Scientist: Which surface of the target, an SRPBCC family protein from Alphaproteobacteria, does this 63-residue minibinder cover?

The target sequence is: MADFDTVHETLVFERDFTCTRAALFEAFADPVARARWGQPSDTAVIIFDAADFRVGGSDRSRCGTKKNPEFQVDATYLDIQPGTRIVYSERVAKGDMPLSAALYTIEFGARGEKALLQVTVQIAAFVGADMVVGVKQGFDAALENLSREFER

The starting binder is: SKRGLSKMDNMEATIFEYIMLEFIREYLKRRGYSDEEIEEMIRNMDDDEMNELVDKFLEEVRQ

Colleague: Binder helix 1 lies along the target helix spanning D130 to A141 and against strand residues such as F71 and V92. Binder helix 3 covers the target's T65 to N68 loop and a patch around K94 and M97. None of these binders has been made or assayed, so all structures and outcomes are computed.

Scientist: Is the F16Y mutant predicted to bind more tightly than the starting design?

Colleague: No, about as tightly. Either ring at this helix 1 position rests against target C63, F71, V73 and V92, and the added hydroxyl shows no benefit. The starting design remains the incumbent, the best so far, on which each new mutant is built.

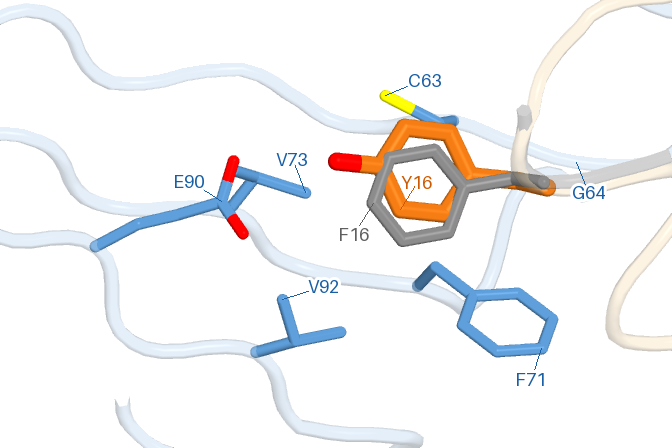
F16Y is shown near target C63, F71, V73 and V92, with the old side chain gray, the new one orange and target residues blue. The close-ups each come from a single predicted structure, whose polar contacts are dashed; the text goes by what most predictions agree on, which may be fewer bonds.

Scientist: Does D47N+L58F, in helix 3, strengthen the binder's modelled hold?

Colleague: No, predicted binding gets weaker. Binder D47 hydrogen bonds to the backbone of target K66 and K67, whereas N47 only touches T65. F58 keeps the leucine's target neighbors, and the binder shifts. Losing the loop hydrogen bonds is a plausible cause, but the two substitutions cannot be separated here.

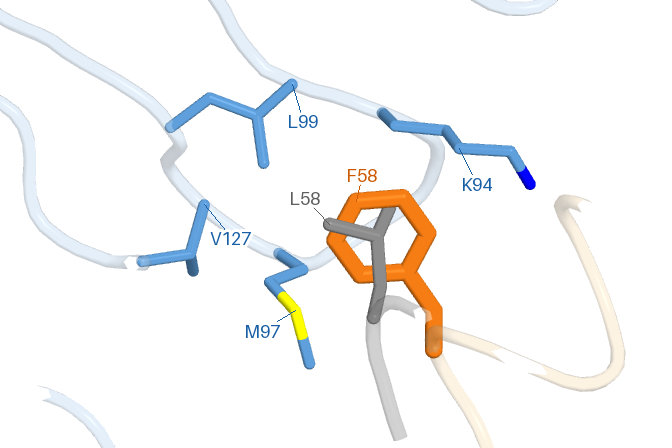
L58F is shown among target K94, M97, L99 and V127.

Scientist: Is the binder expected to be worse after K7A?

Colleague: No, it is predicted to bind better. At the start of helix 1, K7 lies against target D42 and T43. With alanine the binder repositions, and A7 meets target A27 through a hydrogen bond between backbones. Binder M8 also gains target F28 and Y88, and D9 gains F48. Removing the long, charged side chain seems to let this end settle among aromatic residues. K7A carries forward.

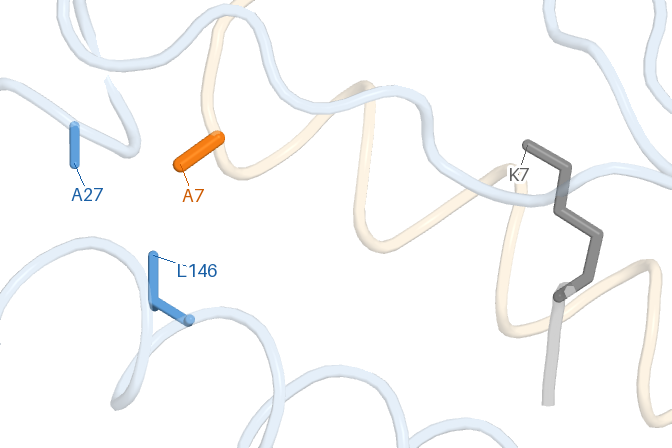
K7A is shown near target A27 and L146, with the old binder overlaid on the new pose.

Scientist: Up, down or flat: how does E26R affect predicted binding?

Colleague: Up. Farther along helix 1, E26 puts a negative charge beside target D130. Arginine replaces that likely repulsion with a salt bridge, and new contacts appear elsewhere, including binder L5 with target I46. E26R joins K7A in the incumbent.

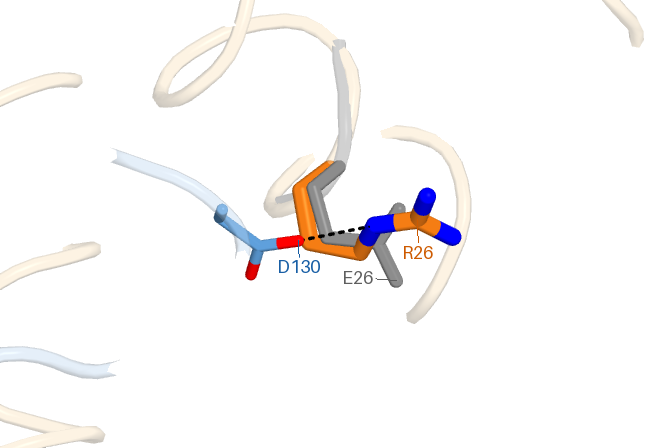
E26R is shown beside target D130.

Scientist: Tell me whether N10A+Y18G improves the computed affinity.

Colleague: No, computed affinity is steady. Binder N10 hydrogen bonds to the backbone of target W37, and Y18 covers target Q137, G138 and A141. Both smaller replacements in helix 1 only graze the surface. The contacts do not explain why these losses cost so little. The pair is not kept.

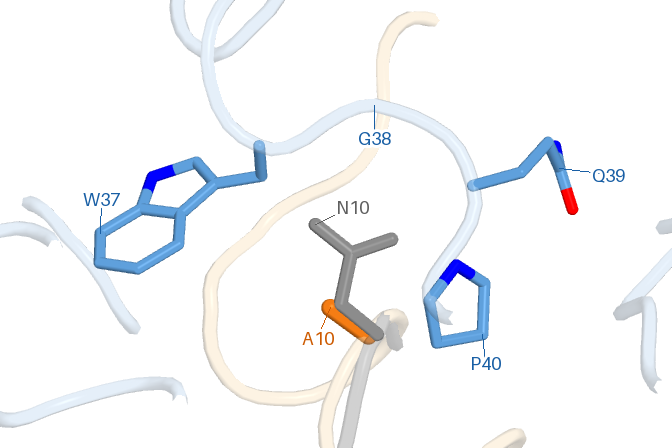
N10A is shown near target W37, G38, Q39 and P40.

Scientist: Does the N10A+E12K mutant bind more tightly than the incumbent in the predictions?

Colleague: Yes, it is predicted to bind more tightly. A10 again gives up the hydrogen bond to target W37. Nearby in helix 1, E12 touches target I46 but sits close to the acidic E90. K12 keeps I46, adds Y88 and ends that pairing of like charges. Charge relief is a reasonable inference, though neither substitution appears alone. Both carry forward.

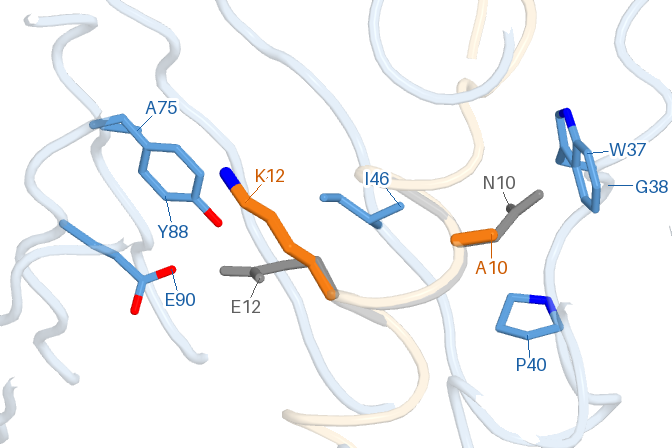
N10A+E12K is shown with target W37, P40, I46, Y88 and E90.

Scientist: Does Y18W strengthen the modelled grip?

Colleague: No, predicted binding stays roughly where it is. Tryptophan covers target Q137, G138 and A141 just as tyrosine does, so the larger ring finds no new partner. Y18 stays.

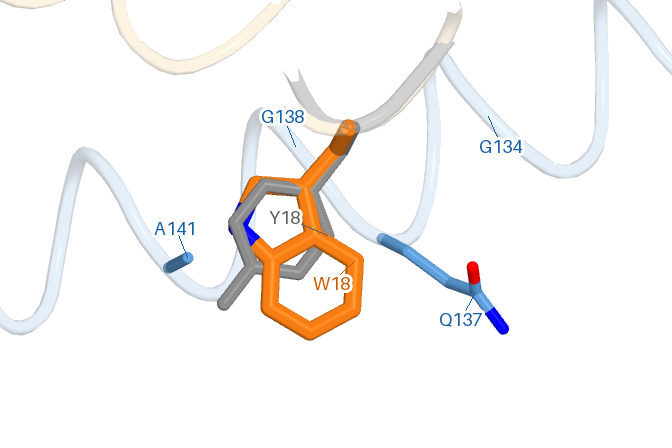
Y18W is shown against target G134, Q137, G138 and A141.

Scientist: Is R62S predicted to make a worse binder?

Colleague: No, it is expected to bind about the same. R62, near the end of helix 3, leans on target M97, which serine scarcely reaches. That contact appears dispensable, and the incumbent stands.

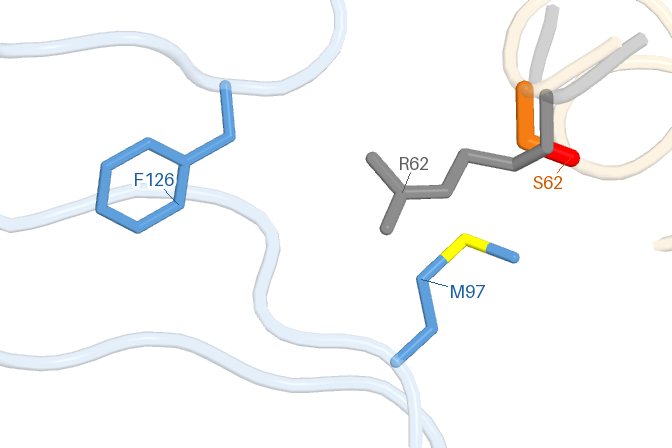
R62S is shown near target M97 and F126.

Scientist: Does L5Q send predicted binding up or down, or leave it flat?

Colleague: Flat. In the loop before helix 1, L5 touches target W37, G38, Q39 and I46. Glutamine retains only the first two, suggesting that the leucine's full reach is not essential. L5 remains.

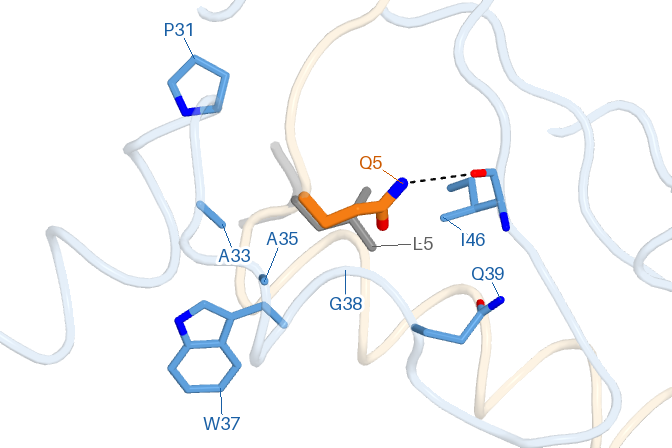
L5Q is shown with target W37, G38, Q39 and I46.

Scientist: Does A7S improve the expected affinity?

Colleague: No, predicted affinity drops. Serine keeps the backbone hydrogen bond to target A27 and the contact with W37, but loses F28. Binder L5 also comes away from target G38, Q39 and I46. A hydroxyl may be poorly suited to this largely nonpolar spot. A7 stays.

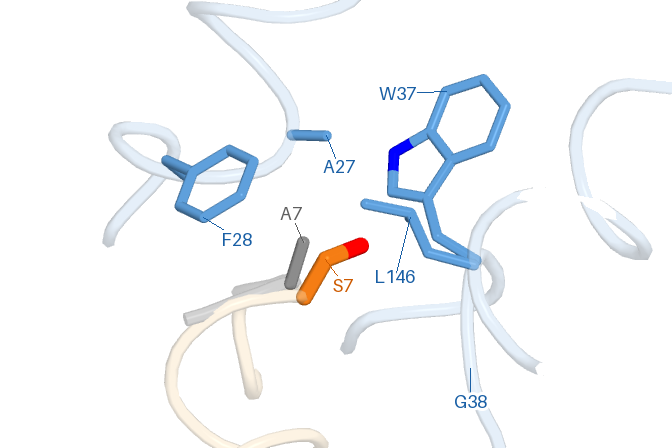
A7S is shown among target A27, F28, W37 and L146.

Scientist: Is the M11W mutant modelled as binding more tightly than the incumbent?

Colleague: No, less tightly. M11, in helix 1, nestles among target F28, F139, A142 and L143. Tryptophan keeps both phenylalanines but trades the other two for I106 and V119, while binder S6 loses target F28 and K12 loses Y88. The rigid ring probably fits less well than flexible methionine and disturbs its neighbors. M11 is retained.

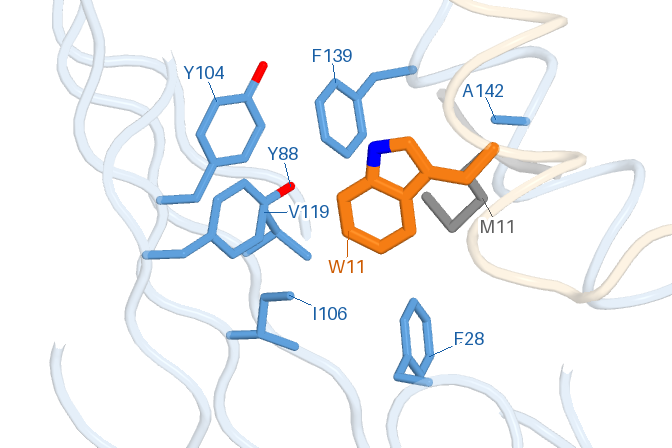
M11W is shown among target F28, I106, V119, F139 and A142.

Scientist: Does E22K strengthen the predicted hold on the target?

Colleague: No, modelled binding hardly moves. E22 in helix 1 is close to target D130, and lysine forms a salt bridge there while keeping V133 and G134. However, binder R30 loses its own bridge to D130, so one pairing may simply replace another. The incumbent is unchanged.

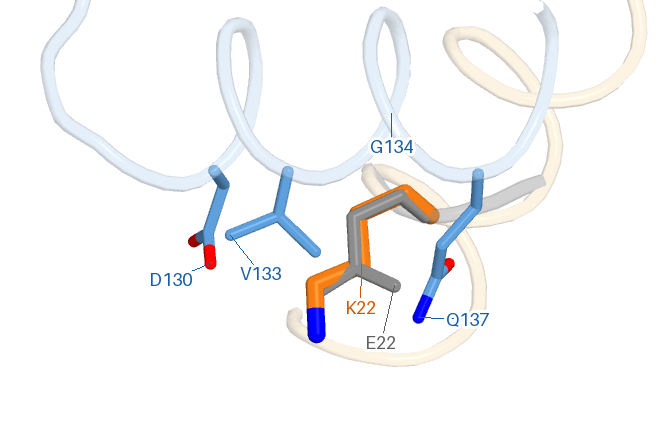
E22K is shown beside target D130, V133, G134 and Q137.

Scientist: Is the binder expected to be worse with A7Y+Y18H?

Colleague: No, it is predicted to bind about the same. Y7 keeps target A27, F28 and W37, adds R34 and L146, and moves its backbone hydrogen bond from A27 to F28. H18 keeps target Q137 and G138 but loses A141. The effects could offset each other, but position 7 evidently has room for a ring, so small size alone is unlikely to explain alanine's advantage over lysine. Neither substitution is kept.

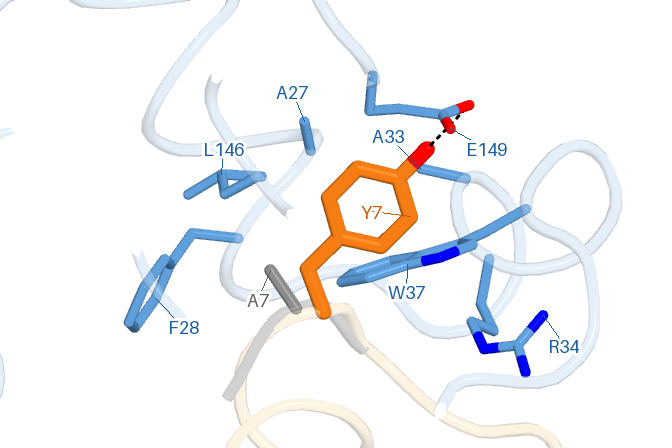
A7Y is shown with target A27, F28, R34, W37 and L146.

Scientist: For R26S, is predicted binding up, down or flat?

Colleague: Flat. A hydrogen bond to target D130 replaces the salt bridge. Since serine does about as well as arginine, the earlier gain from E26R may owe more to removing glutamate than to adding a positive charge. R26 remains.

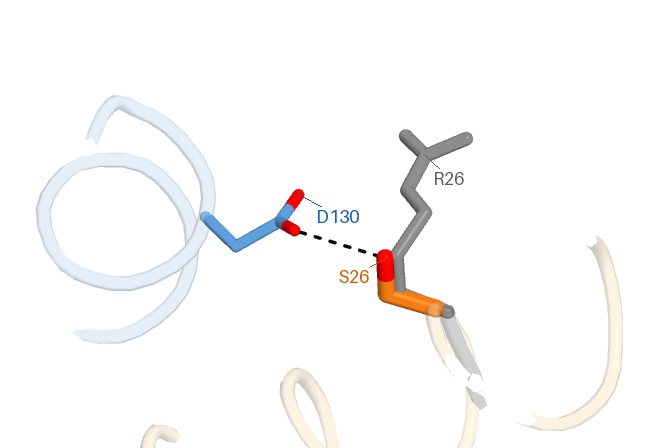
R26S is shown beside target D130.

Scientist: Tell me whether E17S improves the modelled affinity.

Colleague: No, predicted affinity holds steady. E17, midway along helix 1, hydrogen bonds to target S41 and touches A44. Serine only brushes them. Such a polar contact may be worth little because water competes for it. E17 stays.

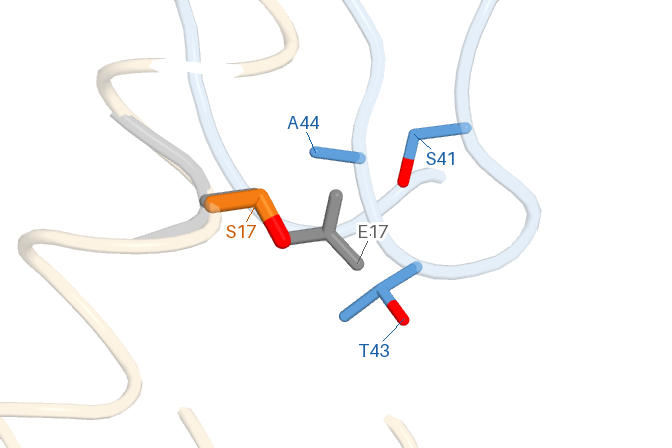
E17S is shown near target S41, T43 and A44.

Scientist: Is the L5M mutant expected to bind more tightly than the incumbent?

Colleague: No, about equally tightly. Where leucine sits against target W37, G38, Q39 and I46, methionine makes only glancing contacts from P31 to P40. As with glutamine, this loop position appears tolerant, and the incumbent stands.

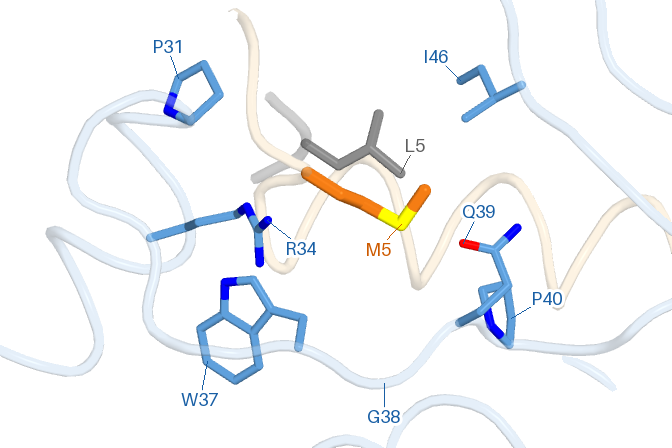
L5M is shown with target P31, R34, W37, Q39, P40 and I46.

Scientist: Does M11E strengthen the binder's modelled hold?

Colleague: No, predicted binding gets far weaker. Position 11 loses target F28, F139, A142 and L143, and the glutamate merely skims P40. The binder shifts and L5 loses contacts too, which a new salt bridge from binder D48 to target K67 does not make up for. The likely cause is the cost of burying a charge in a hydrophobic pocket. M11 stays.

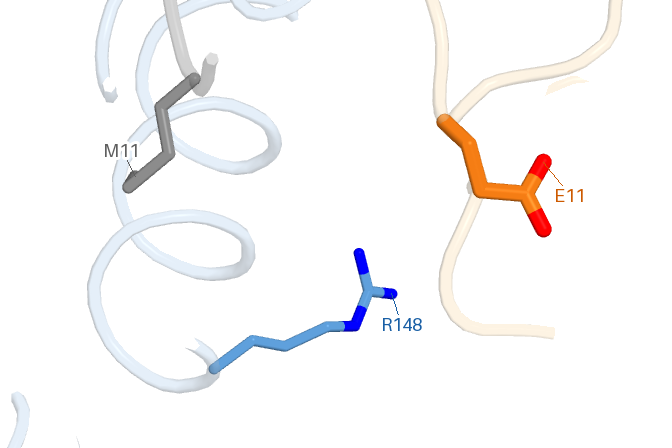
M11E is shown with target R148, with the old binder overlaid on the new pose.

Scientist: Which design comes out best overall?

Colleague: The one carrying K7A+N10A+E12K+E26R. It is predicted to bind far better than the start, and its interface is modelled with confidence.

Its sequence is: SKRGLSAMDAMKATIFEYIMLEFIRRYLKRRGYSDEEIEEMIRNMDDDEMNELVDKFLEEVRQ

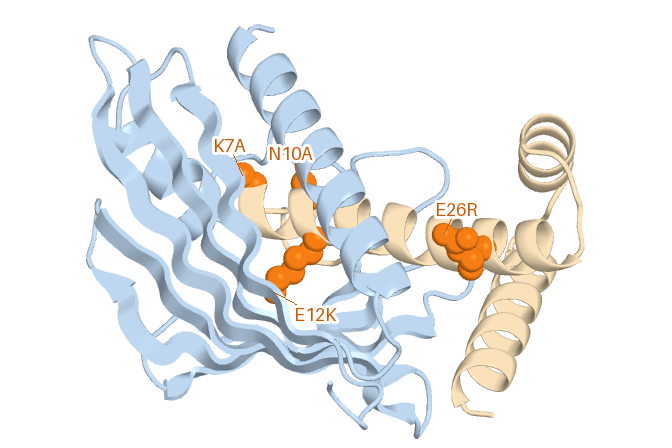
The whole final complex shows the target in pale blue, the binder in pale orange and the side chains that differ from the start as orange spheres.

Scientist: What does this target want from a binder?

Colleague: The predictions favor a nonpolar anchor at the start of helix 1. Binder position 11 prefers flexible methionine between target F28 and F139, where tryptophan does worse and glutamate far worse. Position 7 seems to want nonpolar contact near target A27, F28 and W37. Alanine beats lysine and serine there, and tyrosine is tolerated alongside Y18H.

Binder M8, I15, F16, I19, M20, F23 and L58 extend the modelled hydrophobic face, while D47 and N51 hydrogen bond to the target's T65 to N68 loop. Most of these are never varied, so their importance is inferred from structure, but D47N+L58F is a combination to avoid.

The predictions also favor removing acidic side chains near target D130 and perhaps E90. Arginine or serine serves at binder position 26, as does lysine at 12 together with alanine at 10, though another positive charge at 22 adds nothing evident. Positions 5, 17, 18 and 62 tolerate the substitutions seen here without gain. Above all, the predictions favor keeping negative charge out of the pocket around binder M11.